The starting design was a 71-residue minibinder of three helices, directed at a DUF6378 domain-containing protein from Gammaproteobacteria.

Target: MSIKETLQQRGARYGEFSEVAETTYQLQEALKRSQPSSMTSSQIIALDMICNKMARIVNGDPSYIDNWHDIAGYATLVEQELSITNRDKEQSQ

Starting binder: SIDPAVLAELLGRFQRAVDQLEARGMPKGAAHYQRVYDALEDLDDPAAFDLLVPFLRRELDDVERELAANQ

The predicted pose of the binder on its target:
Amino acid sequence: MSIKETLQQRGARYGEFSEVAETTYQLQEALKRSQPSSMTSSQIIALDMICNKMARIVNGDPSYIDNWHDIAGYATLVEQELSITNRDKEQSQ
Amino acid sequence: SIDPAVLAELLGRFQRAVDQLEARGMPKGAAHYQRVYDALEDLDDPAAFDLLVPFLRRELDDVERELAANQ
């Protein structure tokens, strides 16, 4: 498979890079307007990456499962972090 | 603790992506990776870092292929 053919396949799955970058930027700007100062670095990273995956879905192939898998991965990372914090609070009582 | 070699790898790769995107006149794309760089630099939770590493490496692999193909 040529490099050009690979890029066309990636464009169909992920959307064109400049379109994805524009959509990601707009999503992140909307989130930044409301972002509380208490957000952790891992929460910031996860949300920023989720914005990027949403942009890839809407500008590319919405059936490409890896984009959805990545959203679930970033969300699960934060859920795991929060579940540990809640368990520690309950056990300290 | 956060592995300093893995952290240096990730930060360096994100910085290169930012620099290349800025040089190509794609500041909105660069801004995305700059935000990730800044948040990763501030991250002080080793467990969260370890969970993020494979996802961040995949993202970097993808953007590096995109940038190399468009040179």

The binder lay across the target's helices, mainly through its own helices 2 and 3. Its V36, A39, L40 and L52 covered a hydrophobic patch formed by the target's I44, I45 and M49, while its L51 and F55 rested against the target's G73, Y74 and L77. Salt bridges ran from the binder's K28, R35, R58 and E59 to the target's E22, D48, D70 and K53, respectively. All structures here are computer models, and every binding outcome is a prediction drawn from them.

## Step 1: V36H

The binder's V36, in helix 2, rested against the target's M49. In predicted binding, V36H against the starting design went to the starting design. The variant could not be placed on the target with confidence, so its contacts are unknown. A larger, polar ring probably suited this hydrophobic spot poorly.

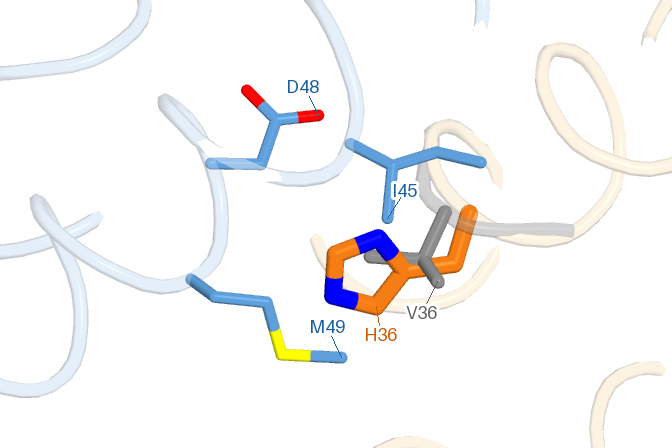
V36H beside the target's I45, D48 and M49, with the old side chain gray, the new one orange and target residues blue. Each close-up shows one of several predicted models, with close polar atoms joined by dashes; the discussion ignores those that don't recur across predictions.

## Step 2: H32F

The binder's H32, also in helix 2, touched the target's T24, D48 and N52 and hydrogen-bonded to its Q28. The H32F variant was predicted to bind about as well as the starting design, which was retained. Phenylalanine gave up the hydrogen bond but reached the target's M49, so added nonpolar contact may have offset the polar loss.

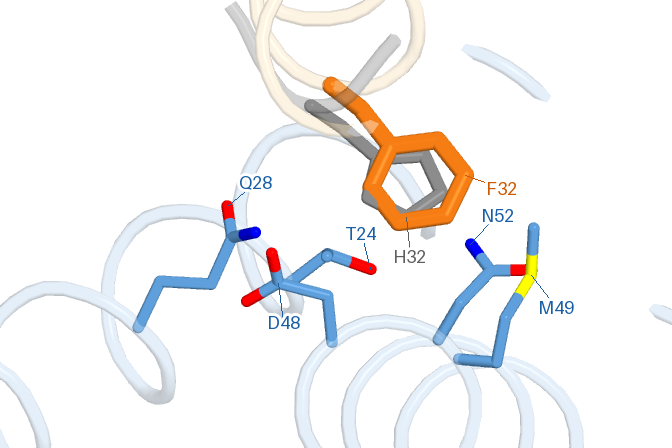
H32F among the target's T24, Q28, D48, M49 and N52.

## Step 3: L51G

The binder's L51, in helix 3, leaned on the target's L77. With L51G, the modelled complex was likely tighter, and this variant became the best design so far. Glycine only grazed the target's L77, and the binder's F14 and V36 lost contact with the target's M49. These contacts do not explain the gain, particularly since glycine usually destabilizes a helix.

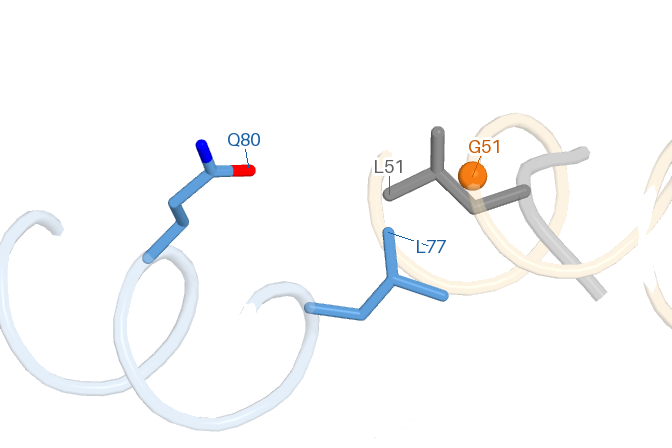
L51G near the target's L77 and Q80.

## Step 4: A39V

The binder's A39, in helix 2, sat against the target's I44 and I45. A39V was likely a setback for binding and was dropped. Valine kept both contacts and added the target's S41, but the binder's L43 came away from the target's S42. The branched side chain may have crowded a close approach between the chains.

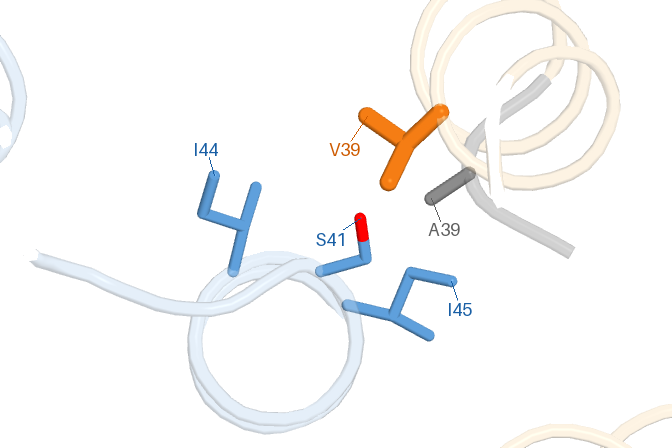
A39V with the target's S41, I44 and I45.

## Step 5: K28Q and A39P

Both mutations fell in helix 2, where the binder's K28 touched the target's Y25 and formed a salt bridge with its E22, and the binder's A39 met the target's I44 and I45. Against the best design so far, predicted binding was a tie, and neither was kept.

Glutamine replaced the salt bridge with a hydrogen bond to the same glutamate. Proline kept alanine's contacts and made a backbone hydrogen bond to the target's S41, while the binder's R35 switched from the target's D48 to its E29. Compact proline may have fitted where valine did not, although opposing effects of the two mutations could have cancelled.

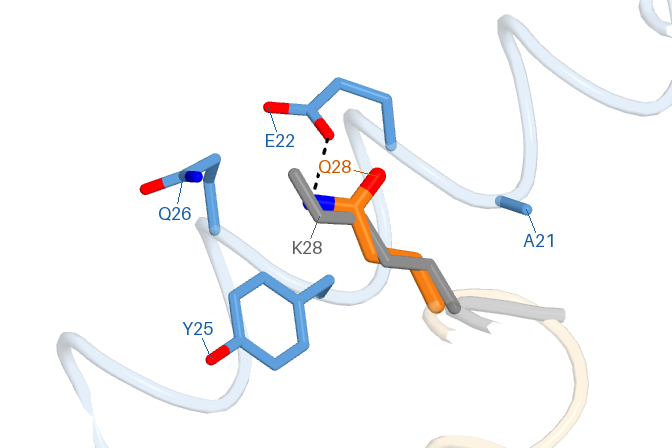
K28Q near the target's A21, E22, Y25 and Q26.

## Step 6: R24N and R58A

The binder's R24, in helix 1, only brushed the target's Y14, while its R58, in helix 3, formed a salt bridge with the target's D70. The double variant was predicted to be as good a binder as the best design so far, and was not adopted. Neither new residue held a lasting contact. The salt bridge thus seemed dispensable, as ion pairs exposed to water often are.

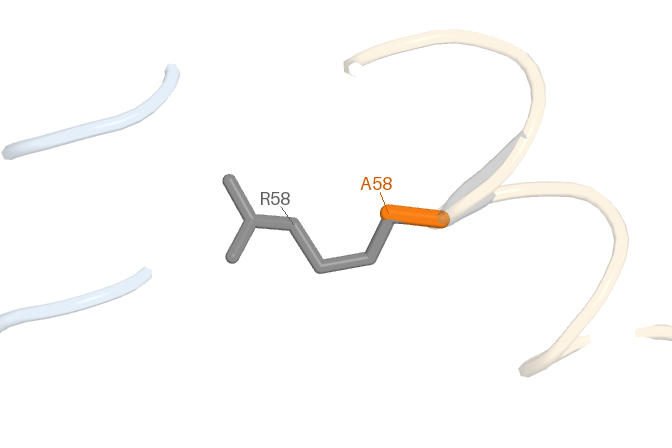
R58A, with the old binder laid onto the new pose and no target residue close enough to be drawn.

## Step 7: R24K

This mutation kept the positive charge of the binder's R24, which had glancing contact with the target's Y14. The modelled complex was likely no different in strength, so arginine stayed. Lysine found no steady partner, suggesting again that this position contributed little.

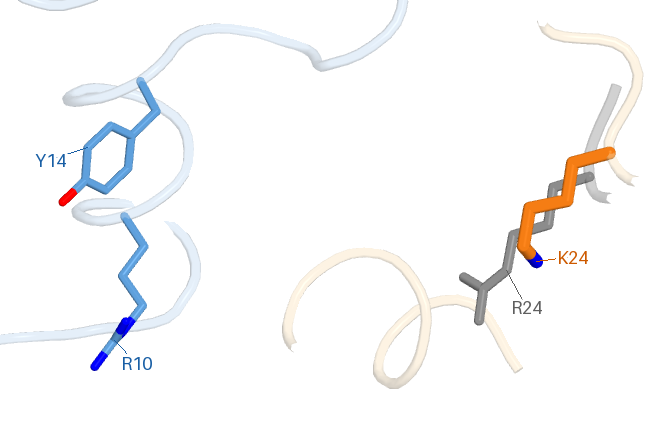
R24K near the target's R10 and Y14.

## Step 8: H32W

In the best design so far, the binder's H32 touched the target's T24 and N52 and hydrogen-bonded to its Q28. H32W was likely a step backward for binding and was discarded. Tryptophan touched all of these and the target's M49, but lost the hydrogen bond. Since phenylalanine had lost that bond without penalty, the bulk of the double ring was the likelier problem.

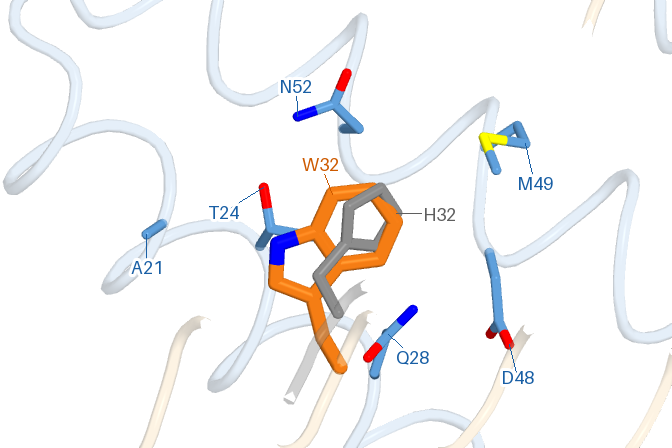
H32W among the target's A21, T24, Q28, D48, M49 and N52.

## Step 9: A39W

This mutation put the largest side chain where the binder's A39 met the target's I44 and I45. The predicted advantage went to the best design so far, and alanine remained. Tryptophan touched the target's S41 and I45 but not its I44, and the binder's L40 and L43 lost the target's I45 and S41, respectively. As with valine, a bulkier side chain apparently pushed its neighbors off the surface.

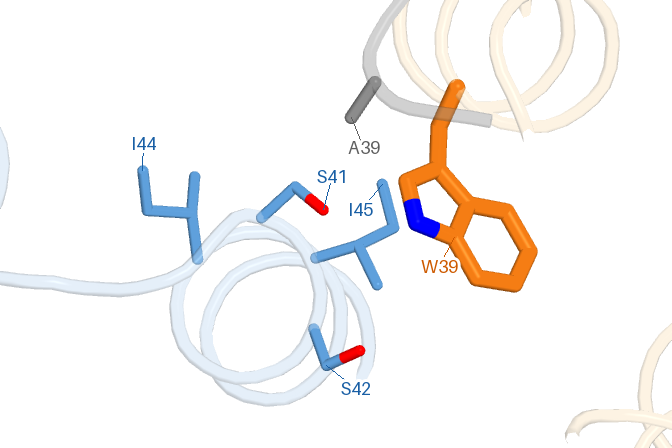
A39W beside the target's S41, S42, I44 and I45.

## Step 10: L56S

The binder's L56, in helix 3, made only light contact with the target's I45, M49 and Y74. The L56S variant was predicted to be a far worse binder than the best design so far and was rejected. Serine made no steady contact. The binder's E59 also lost its salt bridge to the target's R56 and came near the like-charged target residue D70.

Such a large effect suggests that leucine did more than its light contacts showed, perhaps filling space between the binder's helices and the hydrophobic patch. A small polar side chain could not do that.

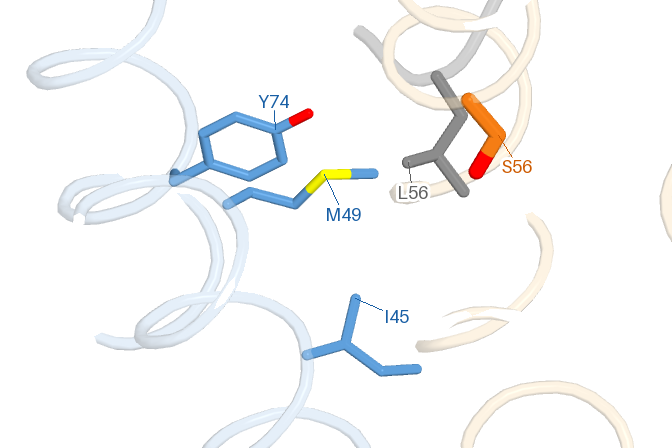
L56S facing the target's I45, M49 and Y74.

## Step 11: F55Y and A69Q

The binder's F55, in helix 3, lay against the target's D70, G73, Y74 and L77, while its A69, in the terminal loop, had no steady partner. With both mutations, the modelled complex was likely about as tight as before, and neither was carried forward. Tyrosine reproduced the old ring's contacts, and glutamine just reached the target's R10 and R13. Neither new polar group appeared to find a useful bond.

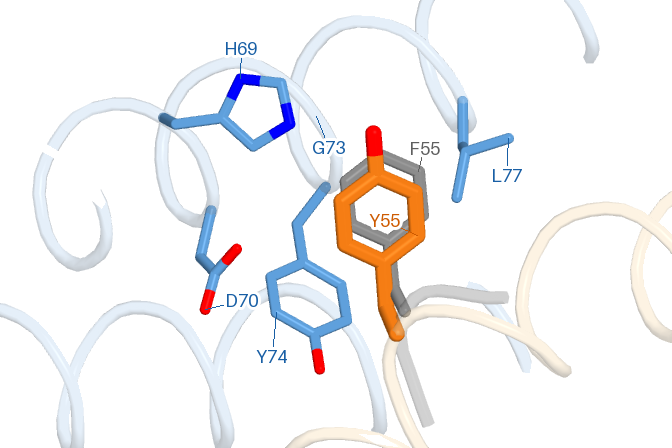
F55Y with the target's H69, D70, G73, Y74 and L77.

## Step 12: M26A

The binder's M26, in the loop between helices 1 and 2, touched the target's Y14, F17 and S18. M26A was likely a wash for binding, so methionine stayed. Alanine lost those contacts, but the binder's K28 gained the target's A21, and its E66 formed a salt bridge with the target's R56. Either these compensated or the loop contacts were worth little.

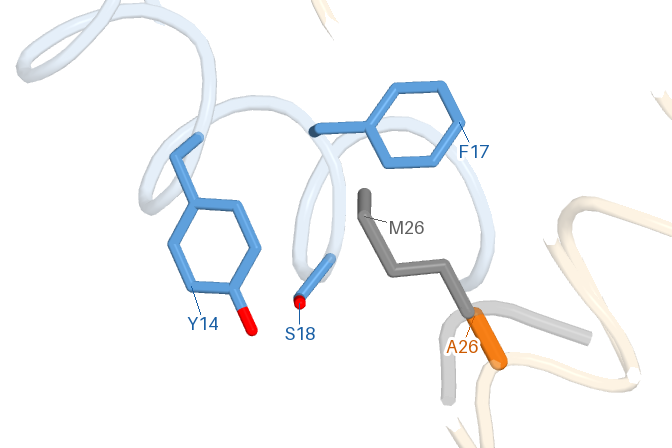
M26A near the target's Y14, F17 and S18.

## Step 13: F55R

This mutation put a flexible, charged side chain in place of the binder's F55, which covered the target's D70, G73, Y74 and L77. In predicted binding, the advantage went to the variant, which became the best design so far, now carrying L51G and F55R.

Arginine lay along the target's G73 and Y74, and the binder's H32, V36 and L52 gained contact with the target's D48, M49 and S42, respectively. No salt bridge formed between the new arginine and the target's D70. A slimmer side chain than phenylalanine or tyrosine may instead have let the binder settle differently.

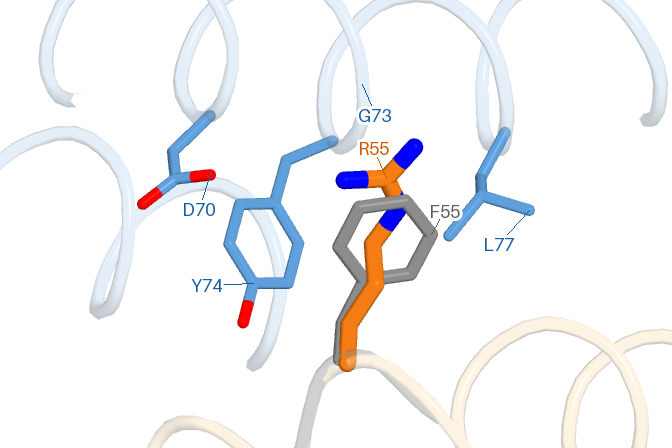
F55R with the target's D70, G73, Y74 and L77, the old binder laid onto the new pose.

## Step 14: D62E

The binder's D62, in helix 3, formed a salt bridge with the target's R56. The D62E variant was predicted to bind as well as the best design so far, and aspartate was retained. The longer glutamate also paired with the target's K53, but that lysine already had a partner in the binder's E59, which may explain the lack of benefit.

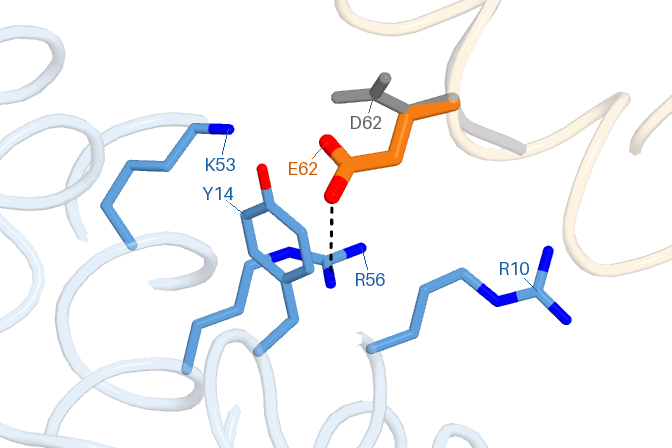
D62E near the target's R10, Y14, K53 and R56.

## Step 15: H32F and L52Y

The binder's H32 touched the target's T24 and D48 and hydrogen-bonded to its Q28, while the binder's L52, in helix 3, met the target's S42, I45 and Y74. The modelled complex with both mutations was likely neither tighter nor looser, and the pair was set aside. Phenylalanine again traded the hydrogen bond for nonpolar contact, and tyrosine left the target's I45 for its A46 and L77. Contacts seemed to be redistributed without net gain.

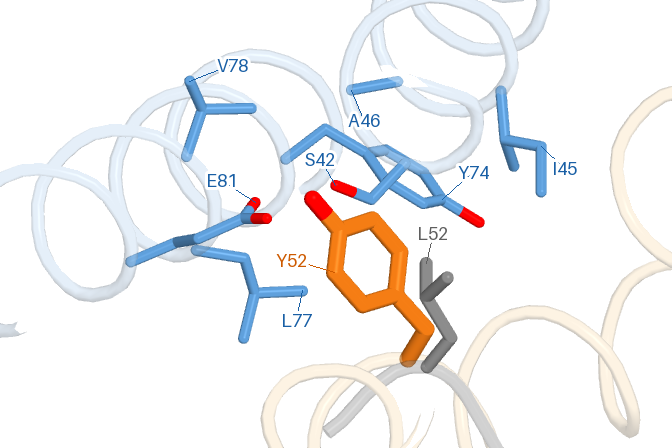
L52Y among the target's S42, I45, A46, Y74, L77, V78 and E81.

## Step 16: H32F and R35H

The binder's H32 and R35, a turn apart in helix 2, both hydrogen-bonded to the target's Q28, and the arginine sat close to the target's positively charged K32. Together, H32F and R35H were likely an improvement in binding, and both joined the best design so far.

Phenylalanine touched the target's T24, Q28, D48 and M49, with a backbone hydrogen bond to that glutamine. The new histidine hydrogen-bonded to the target's Q28 and D48 and rested against its K32. Being mostly neutral, it plausibly relieved repulsion while supplying polar bonds that a phenylalanine ring cannot. H32F had only tied in other settings, but R35H was never tried alone, so the credit belongs to the pair.

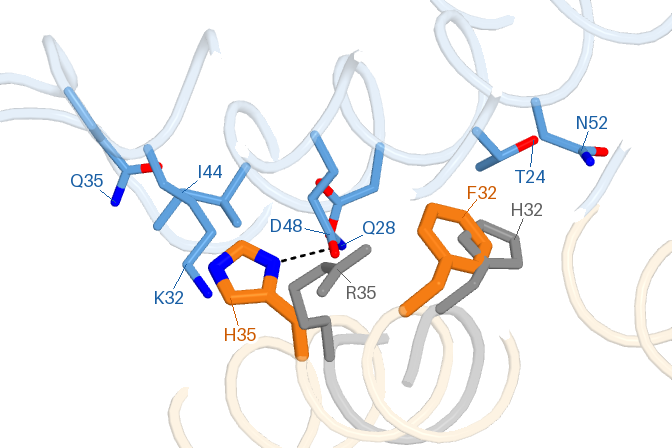
H32F and R35H with the target's T24, Q28, K32, D48 and N52.

## Step 17: L40A

The binder's L40, in helix 2, rested on the target's I45. Against the best design so far, L40A was a predicted tie, and leucine was kept. Alanine made only faint contact, but the binder's L43 now reached the target's I45 and may have covered for the loss.

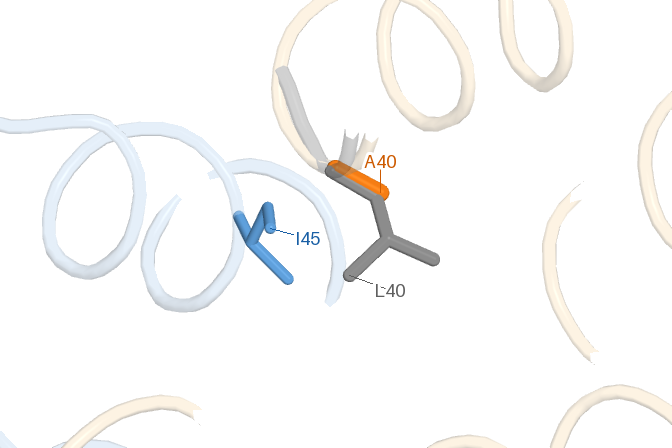
L40A beside the target's I45.

## The resulting design

The best design overall came from step 16 and carried H32F, R35H, L51G and F55R. Its interface was modelled with confidence, and it was predicted to bind far better than the starting design.

Final binder: SIDPAVLAELLGRFQRAVDQLEARGMPKGAAFYQHVYDALEDLDDPAAFDGLVPRLRRELDDVERELAANQ

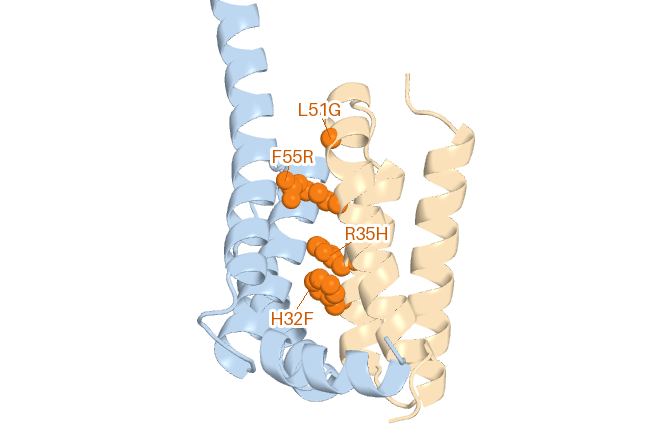
The whole final complex, with the target pale blue, the binder pale orange and the side chains that differ from the start as orange spheres.

The predictions favor a closely fitted nonpolar surface over the target's I44, I45 and M49. On the binder, that means valine at 36, a compact residue such as alanine at 39, and above all leucine at 56. Beside this patch, they favor phenylalanine at binder position 32 together with histidine at 35, which hydrogen-bonds to the target's Q28 and D48 without setting a positive charge against its K32. Facing the target's G73, Y74 and L77, they favor arginine over an aromatic ring at binder position 55, and glycine over leucine at 51, though the reason for glycine remains unclear.

The substitutions to avoid on the binder are serine at 56, histidine at 36, valine or tryptophan at 39, and tryptophan at 32. Trimming its side chains at 24, 26, 40 and 58, or adding a salt bridge from 62, made little predicted difference. Overall, the models favor a good fit at the center of the interface over extra bulk or additional contacts.